User: How can a small protein hold on to a surface that mixes exposed rings, polar helix side chains and charged arginines? It has to cover the nonpolar parts while compensating polar groups for the water they give up. The target is an antitoxin Xre/MbcA/ParS-like toxin-binding domain-containing protein from Nocardioides.

Target sequence: MAVQSPQDYVDSVLLQVRPQLLDRIHELADRGSPLPEPRELALLLGAGLPAAGPVELDPHFADLGPFYDSAGALHQLGNVTKQALASRRTNETVLAMRTGDGQWLYPAWQFTGDGGIRPALVPVLKALRGLDRWAAGVWLVAAHPDLSGSSPRQALRAGADPATVACLARRDAAALAA

Starting minibinder, 73 residues: MDDDVEMFGVNEDERGRYEAEFYAGDDQFTIVFRLDDNGEIDVESVSIDLPEALIANAKQLFQSYAYLIRRLR

Predicted structure:
């Protein structure tokens, strides 16, 4: 089963975050910096999710992973430069989303293991360029009524024509931007 | 089933033990990896019989995920 319950996913994330947060709070205390109010800190942690509001609570967030960081993405792309990776983000030839603290995350499922991303995905990514990157990711993994309930990711893996999926992506991206 | 492998799921079901899910074409399979404190990755089990080359490709895909795991540790 690819999908955990939303509660199980959130609990898993919080378990991973707790020790890092404690380390950060100890660093602030050691420097004599004031600690933020717990409510403010909770808002800052929420701001680390995508800026597009609908994605913040979307139940398909768990389906975006697993992720690579930039080191992992570079490893999969066969040692391209960091500048080349940045150009791929800008040109929409890789799917990347930004955390609230500015780190880049890359869904692992787009990589083929032979030095690139799935070619069928590229025209769809370009068709989604008008969306926030987290929203684009959710679109790719969420069930789509015009794909008989398959997600665009599932449809592309099953051999759907990339131009057909890109057409849906373009239509839906335009509708969401209006 | 000797071509592109896609990793689409990873769960840590106990400390250092990761259940990773893959597609190879239409075939779906699971590999359990064990990641030790030194960063070494061992294959504990594979859900179906697979060629060694495909297991190696899957391990390579998981290895890139291990960079993130170690940073979060």
């Amino acid at each position: 089963m690819a999908v955990q319950s939303p509660q199980d996913y959130v609990d898993s994330v919080l378990l991973q975050v707790r020790p890092q947060l404690l380390d950060r709070i100890h660093e602030l205390a050691d420097r004599g910096s004031p600690l933020p109010e717990p409510r403010e800190l909770a808002l800052l942690l929420g701001a680390g999710l995508p800026a597009a509001g609908p994605v913040e609570l979307d139940p398909h967030f768990a389906d975006l992973g697993p992720f690579y960081d930039s080191a992992g993405a570079l490893h999969q792309l066969g040692n391209v430069t960091k500048q080349a990776l940045a150009s791929r983000r800008t040109n929409e030839t890789v799917l990347a989303m930004r955390t609230g603290d500015g780190q880049w995350l890359y869904p692992a499922w787009q990589f083929t293991g032979d030095g690139g991303i799935r070619p069928a995905l590229v025209p769809v990514l370009k068709a989604l360029r008008g969306l926030d990157r987290w929203a684009a990711g959710v679109w790719l993994v969420a069930a789509h009524p015009d794909l008989s309930g398959s997600s665009p990711r599932q449809a592309l893996r099953a051999g759907a024509d990339p131009a057909t999926v890109a057409c849906l992506a373009r239509r839906d991206a335009a509708a969401l931007a209006a | 089933m000797d071509d592109d492998v896609e990793m689409f799921g990873v769960n840590e079901d106990e400390r250092g033990r990761y259940e990773a899910e893959f597609y190879a074409g239409d075939d779906q399979f699971t590999i359990v990896f064990r990641l030790d404190d030194n960063g070494e990755i061992d294959v504990e089990s594979v859900s179906i019989d697979l060629p060694e080359a495909l297991i190696a490709n899957a391990k390579q895909l998981f290895q890139s995920y291990a960079y993130l795991i170690r940073r979060l540790r």

Advisor: Every structure and binding outcome here is computed, not measured. Each trial makes one or more replacements in the template, meaning the best binder so far, and is compared with it.

User: Can p.Leu72Phe be regarded as beneficial for engaging the target?

Advisor: No, it is predicted to be detrimental. Neither the starting binder nor this variant, with a bulkier ring near the end of its helix, can be placed reliably on the target, so contacts offer no explanation.

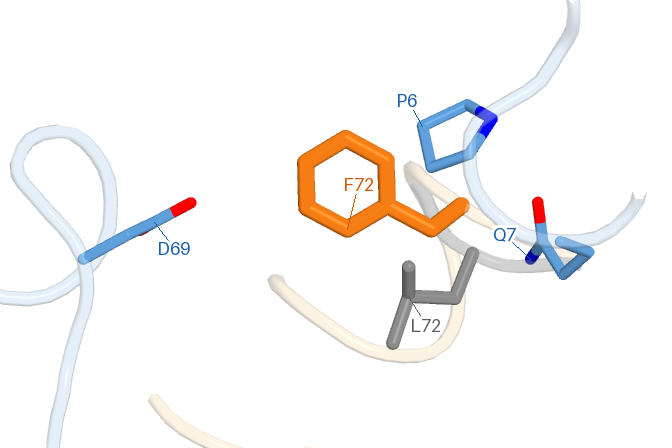
Replacement p.Leu72Phe, with the old side chain gray, the new one orange, and target Pro6, Gln7 and Asp69 blue. Throughout, dashed lines are the polar contacts of just the one model drawn; a bond that most other predictions lack is treated as absent in the text.

User: Does p.Gln60Lys with p.Tyr67Arg compromise binding relative to the template?

Advisor: No, it's a large predicted improvement, and this becomes the template. The binder now has a defined placement. On its helix, Lys60 lies against target His75 and Gln76, its backbone hydrogen-bonding to the latter, while Arg67 meets target Ala71. Both have long, flexible stems that can rest on a surface, but this trial cannot divide the credit.

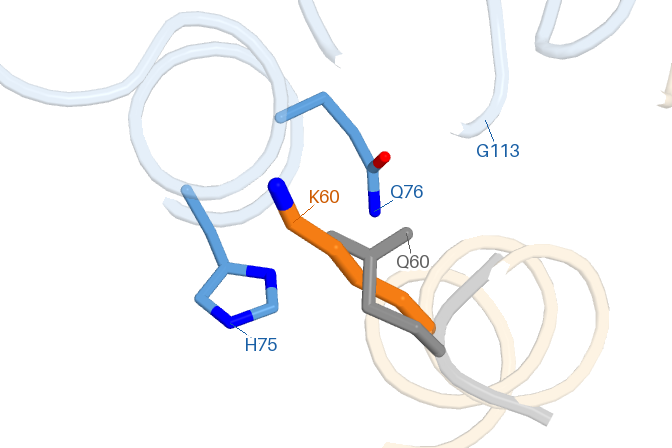
Replacement p.Gln60Lys with target His75, Gln76 and Gly113.

User: How's binding affected by p.Glu6Asp with p.Arg67Ile?

Advisor: Very negatively, in the prediction. In the template, Glu6 on the binder's first strand touches target Trp109 and forms salt bridges with target Arg118 and Arg157. The variant has no dependable placement. Aspartate keeps the charge but may be too short, though isoleucine in place of the arginine beside target Ala71 could also be responsible.

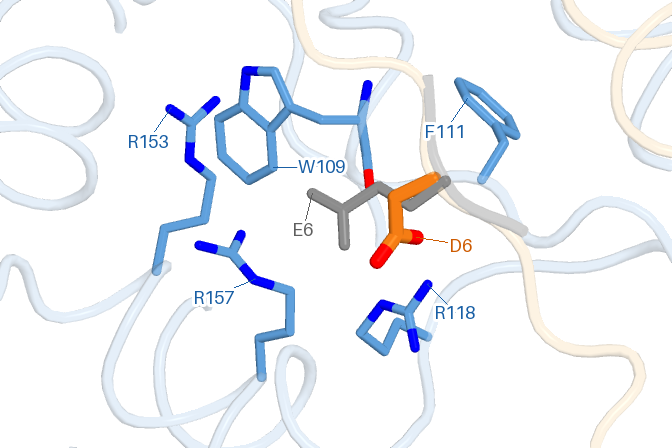
Replacement p.Glu6Asp with target Trp109, Arg118 and Arg157.

User: True or false: p.Met7Ile with p.Arg67Lys would cost the binder some binding.

Advisor: True, much predicted binding is lost, and the docking becomes uncertain. Binder Met7 normally rests against target Pro66 and Tyr68. Branched isoleucine may fit those rings less well than flexible methionine, but the lysine, despite preserving charge, cannot be ruled out.

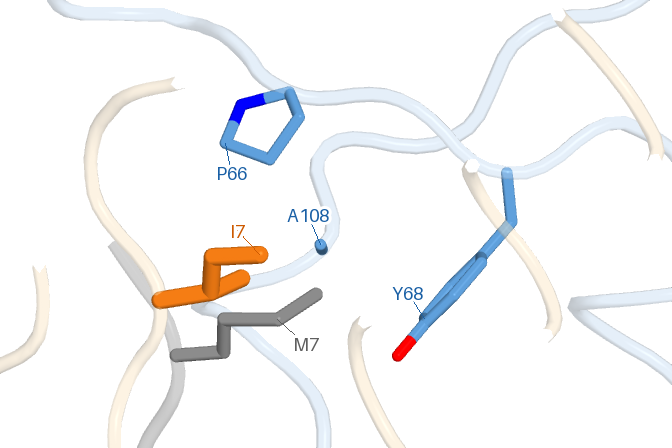
Replacement p.Met7Ile with target Pro66, Tyr68 and Ala108.

User: Can p.Glu6Thr with p.Tyr65Phe be considered beneficial?

Advisor: No, the pair is computed to be highly detrimental, leaving no trustworthy arrangement. Threonine removes the charge facing the target's arginines. Phenylalanine removes the hydroxyl from a binder helix residue that contacts target Pro66 and Tyr68. Either loss could matter.

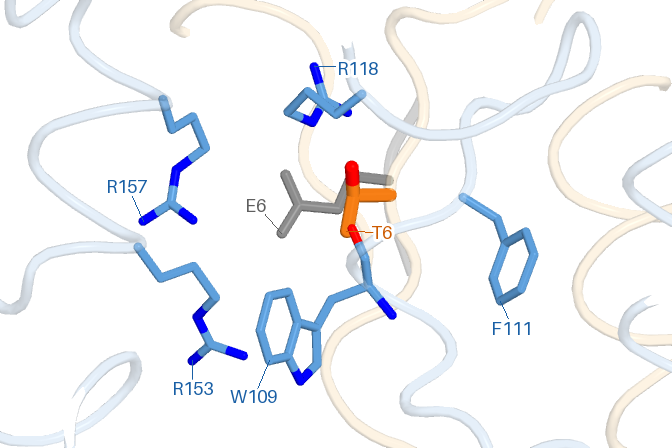
Replacement p.Glu6Thr with target Trp109, Arg118 and Arg157.

User: Does p.Glu6Tyr alone compromise binding?

Advisor: Yes, it severely compromises predicted binding, and the binder's position is unresolved. This trial isolates position 6. A ring might seem a good partner for target Trp109, but it apparently cannot make up for glutamate's salt bridges.

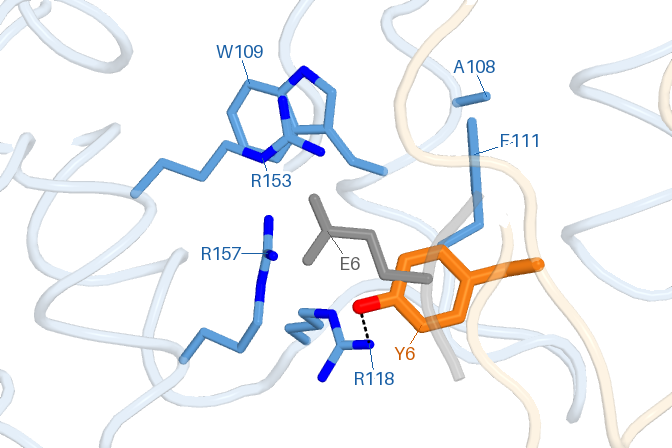
Replacement p.Glu6Tyr with target Trp109, Phe111, Arg118 and Arg157.

User: How's binding affected by p.Phe8Leu with p.Tyr65Leu?

Advisor: Very negatively, as modelled, with no reliable complex. In the template, binder Phe8 only grazes target Gly65 and Pro66, whereas binder Tyr65 sits against target Pro66 and Tyr68. Losing the tyrosine's broad face is a plausible cause, although Phe8 could be supporting the binder's own fold.

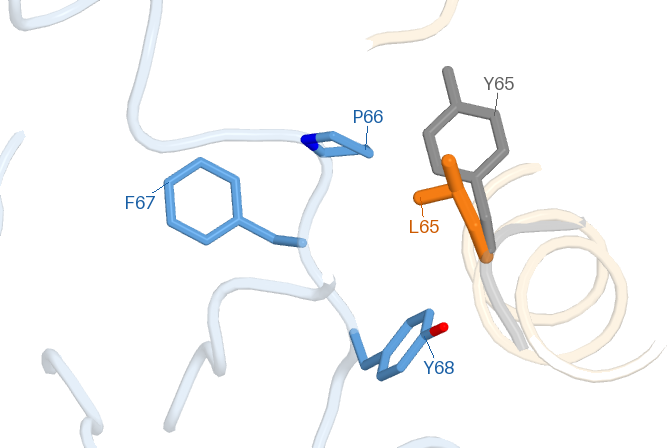
Replacement p.Tyr65Leu with target Pro66, Phe67 and Tyr68.

User: True or false: p.Ser64Gly would cost some binding.

Advisor: True, predicted binding is lost. Ser64, on the binder helix, nestles against target Tyr68, Gly72 and Gln76, hydrogen-bonding to Gln76 and the Gly72 backbone. Glycine merely brushes Tyr68 and Gly72. Binder Leu61 gains contact with target Gln76, but losses elsewhere include the bridge from binder Glu6 to target Arg118. Both the missing hydroxyl and glycine's tendency to loosen helices may contribute.

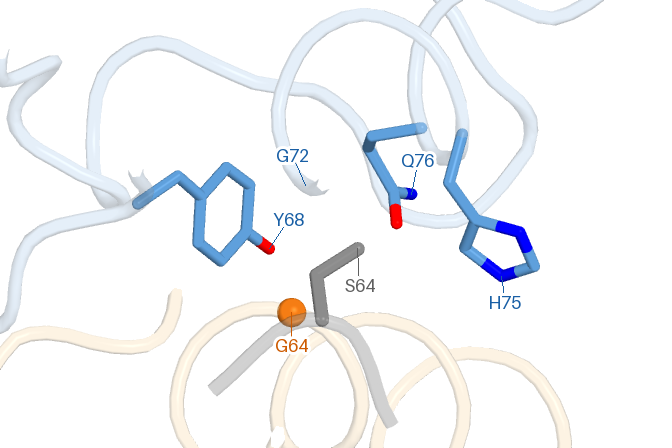
Replacement p.Ser64Gly with target Tyr68, Gly72, His75 and Gln76.

User: Can p.Ser64Ala be regarded as beneficial?

Advisor: No, it is expected to be detrimental. Alanine keeps contact with target Tyr68 and Gly72 but lacks serine's hydrogen bonds. Despite some new contacts nearby, binder Lys60 also loses its backbone bond to target Gln76. Since alanine suits helices well, the hydroxyl is the likely missing ingredient in both position 64 variants.

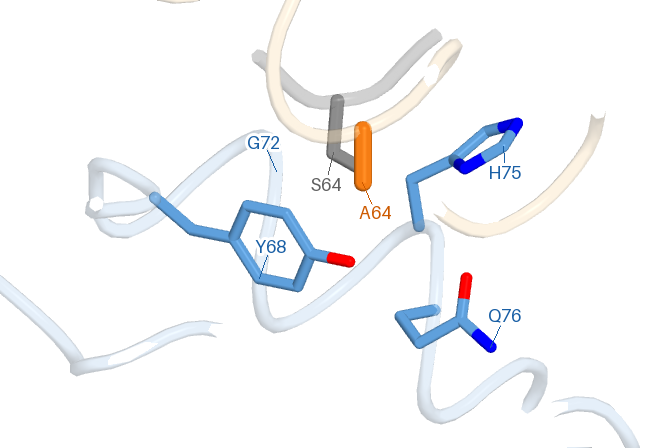
Replacement p.Ser64Ala with target Tyr68, Gly72, His75 and Gln76.

User: Does p.Glu6Arg compromise binding?

Advisor: Yes, the computed loss is large, and no convincing placement remains. A positive side chain replaces the acid that pairs with target Arg118 and Arg157, probably turning attraction into repulsion. Together with the tyrosine result, this suggests a need for glutamate's charge.

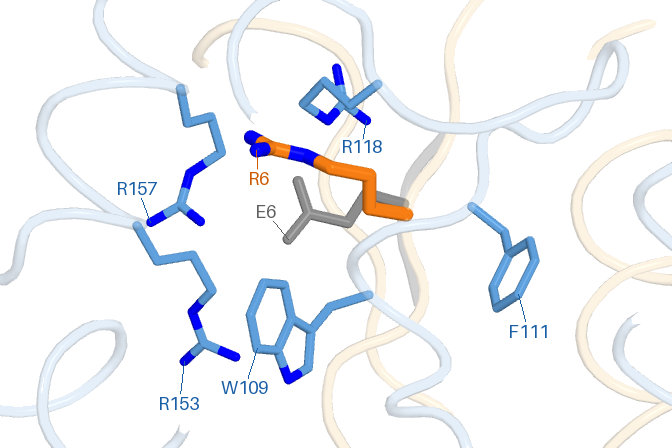
Replacement p.Glu6Arg with target Arg118, Arg153 and Arg157.

User: How's binding affected by p.Met7Trp with p.Leu61Met?

Advisor: Positively, by prediction, and both enter the template. Binder Trp7 keeps methionine's contacts with target Pro66 and Tyr68, reaches Ala108, and bonds through its backbone to Arg153. On the binder helix, Met61 keeps a backbone bond to target Tyr68 but gives up leucine's contacts with Phe111 and Gly113.

Elsewhere, binder Asp4 escapes the like charge of target Asp114 and bonds to the Gly113 backbone, while binder Glu6 loses its bridge to target Arg118. Tryptophan's larger ring may cover the nonpolar patch better, but neither replacement is tested alone.

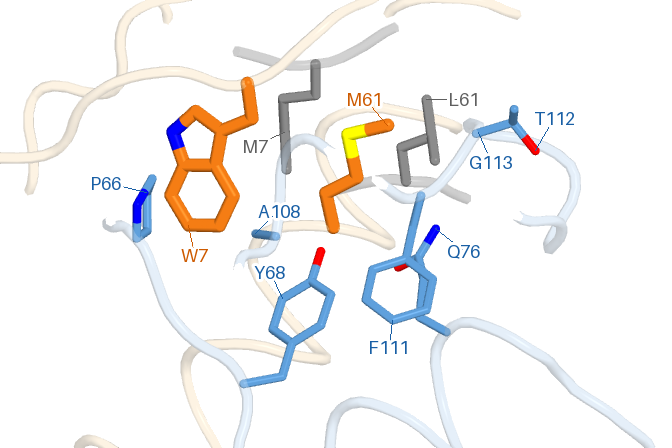
Replacements p.Met7Trp and p.Leu61Met with target Pro66, Tyr68, Ala108 and Phe111.

User: True or false: p.Val10Met would cost some binding.

Advisor: True, modelled binding falls. Val10, on the binder's first strand, sits against target Pro66, which the longer methionine only skims. The binder shifts, gaining some contacts but separating its Tyr65 from target Pro66 and breaking its Trp7 backbone bond to target Arg153. Compact, strand-favoring valine seems the better fit.

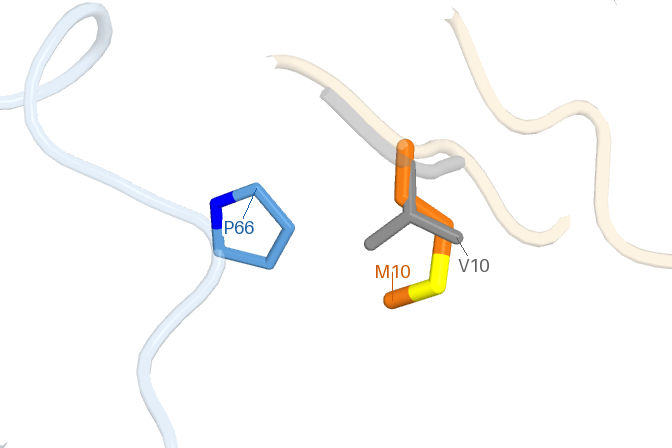
Replacement p.Val10Met with target Pro66.

User: Can p.Lys60Arg be considered beneficial?

Advisor: No, it is predicted to be detrimental. Binder Lys60 now lies along target Gln76 and hydrogen-bonds to its backbone. Arginine bonds to the backbones of both His75 and Gln76 but loses that packing. The charge is unchanged, so side-chain shape probably matters here.

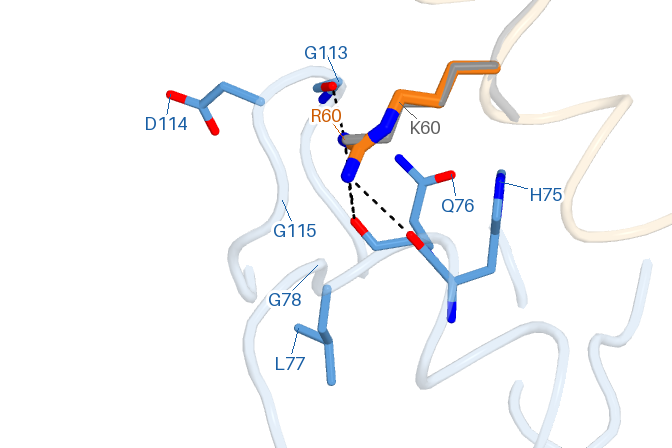
Replacement p.Lys60Arg with target His75, Gln76 and Asp114.

User: Does p.Arg67Tyr compromise binding?

Advisor: No, it's a predicted improvement, and the template takes back this starting residue. Tyrosine keeps arginine's contacts with target Ala71 and His75 and adds Gly72. A flat ring plausibly suits the helix surface left open by small alanine and glycine. This also hints that Lys60 drives the earlier paired gain, though the background has changed.

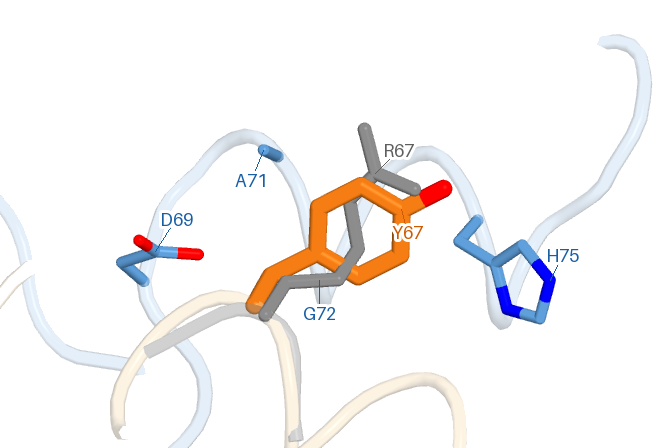
Replacement p.Arg67Tyr with target Ala71, Gly72 and His75.

User: How's binding affected by p.Lys60Arg with p.Ser64Gly?

Advisor: Very negatively, according to the prediction. Binder Arg60 keeps contact with target Gln76 and adds hydrogen bonds to His75. Glycine, however, forfeits serine's bonds to both residues and hardly reaches the target. Each replacement is unfavorable alone in an earlier template, so both may contribute.

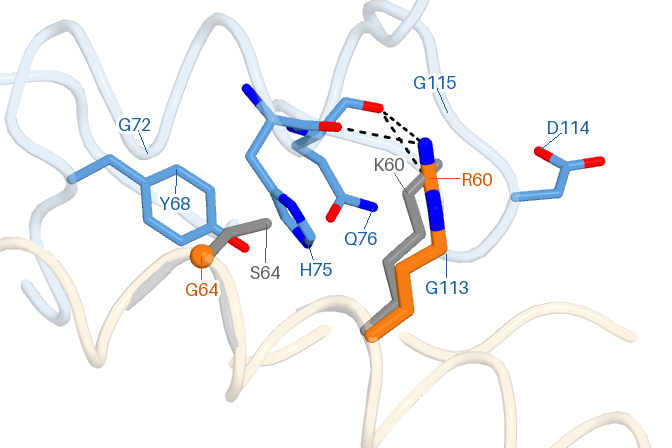
Replacements p.Lys60Arg and p.Ser64Gly with target Tyr68, Gly72, His75 and Gln76.

User: True or false: p.Val5Tyr with p.Ile69His would cost some binding.

Advisor: True, the expected loss is large, and the binder cannot be placed with confidence. In the template, its loop residue Val5 bonds through the backbone to target Arg118, and its helix residue Ile69 just brushes target Arg39. Those contacts explain little; disturbed packing within the binder is one possibility.

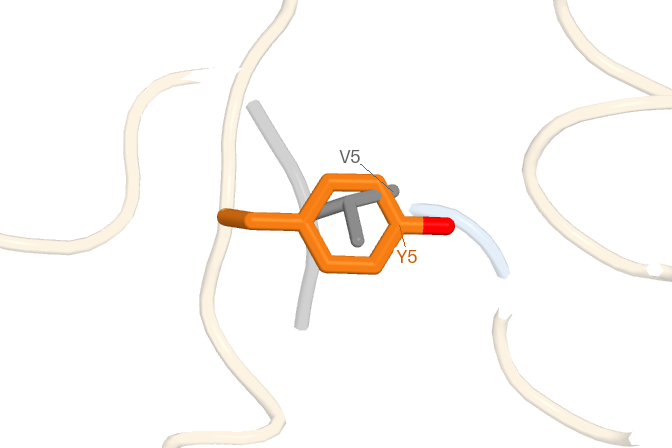
Replacement p.Val5Tyr, with no target residue near enough to draw.

User: Can p.Lys60Tyr with p.Arg73Tyr be regarded as beneficial?

Advisor: No, it is computed to be strongly detrimental. Binder Tyr60 still contacts target His75 and Gln76, and terminal Tyr73 trades a like-charge encounter with target Arg39 for packing. Both look reasonable locally, but binder Asp4 and Asn57 lose their contacts with target Gly113, and binder Ser64 loses its bond to the target Gln76 backbone. Those losses may outweigh any local gain.

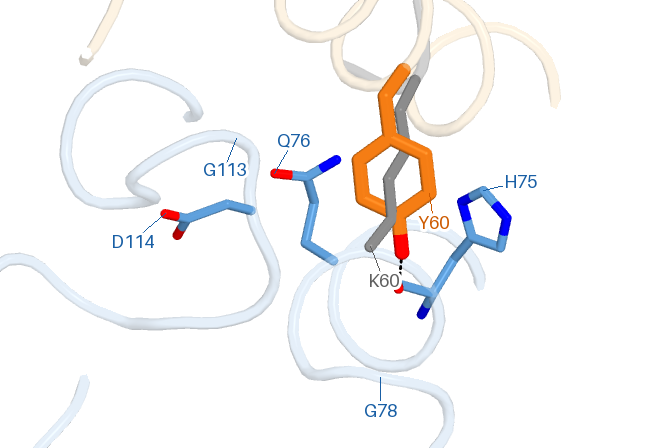
Replacement p.Lys60Tyr with target His75, Gln76 and Gly113.

User: Does p.Lys60Arg with p.Tyr65Leu compromise binding?

Advisor: Yes, predicted binding suffers greatly, and the docking is uncertain. Binder Tyr65 spans target Pro66, Phe67 and Tyr68 in the template, a stretch leucine probably covers less well. Arginine in place of the lysine beside target Gln76 is already unfavorable alone, so leucine cannot take all the blame.

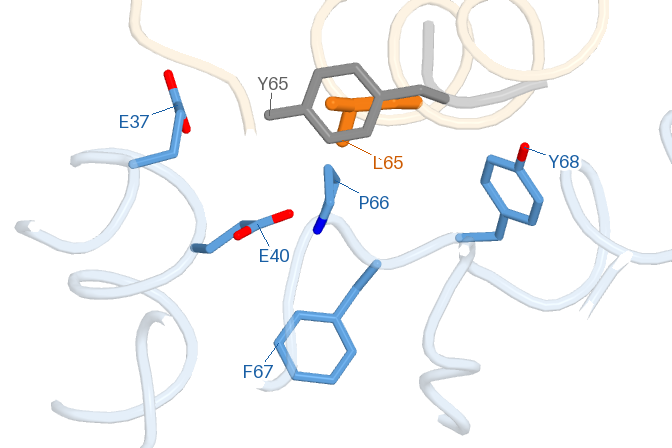
Replacement p.Tyr65Leu with target Pro66, Phe67 and Tyr68.

User: Which design comes out best overall?

Advisor: The template carrying p.Met7Trp, p.Gln60Lys and p.Leu61Met, which is predicted to bind far better than the start and has a confidently modelled interface.

Its sequence: MDDDVEWFGVNEDERGRYEAEFYAGDDQFTIVFRLDDNGEIDVESVSIDLPEALIANAKKMFQSYAYLIRRLR

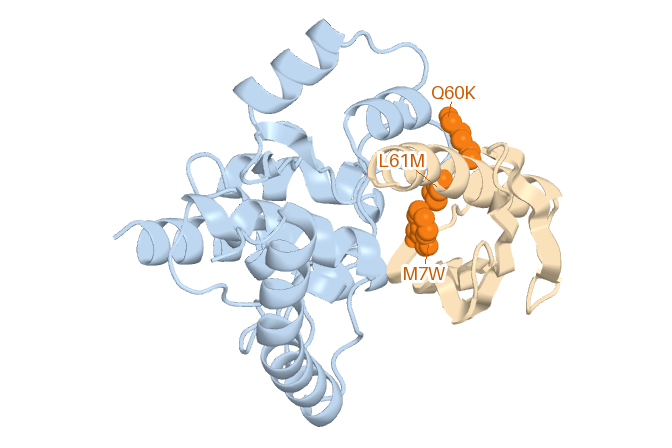
The final complex, with the target pale blue, the binder pale orange, and side chains that differ from the start as orange spheres.

User: What does this target want from a binder?

Advisor: On the binder's strand, the predictions favor glutamate at position 6 among the target's arginines; in the final complex it bridges to Arg153 and touches Arg118 and Arg157. Around target Pro66, they favor nonpolar cover from compact Val10 and aromatic Trp7 and Tyr65. Trp7 is supported only alongside Met61, and Tyr65 is never changed alone.

On the binder's helix, they favor lysine at 60 and a small hydrogen-bonding serine at 64, both facing target His75 and Gln76, plus tyrosine at 67 over target Ala71 and Gly72. Binder Leu68 and Arg71 add packing and a salt bridge at target Asp69, although no trial tests them.

The predictions disfavor removing or reversing the charge at binder position 6, dropping the hydroxyl at 64, and installing bulkier side chains at 10, 60 or 72.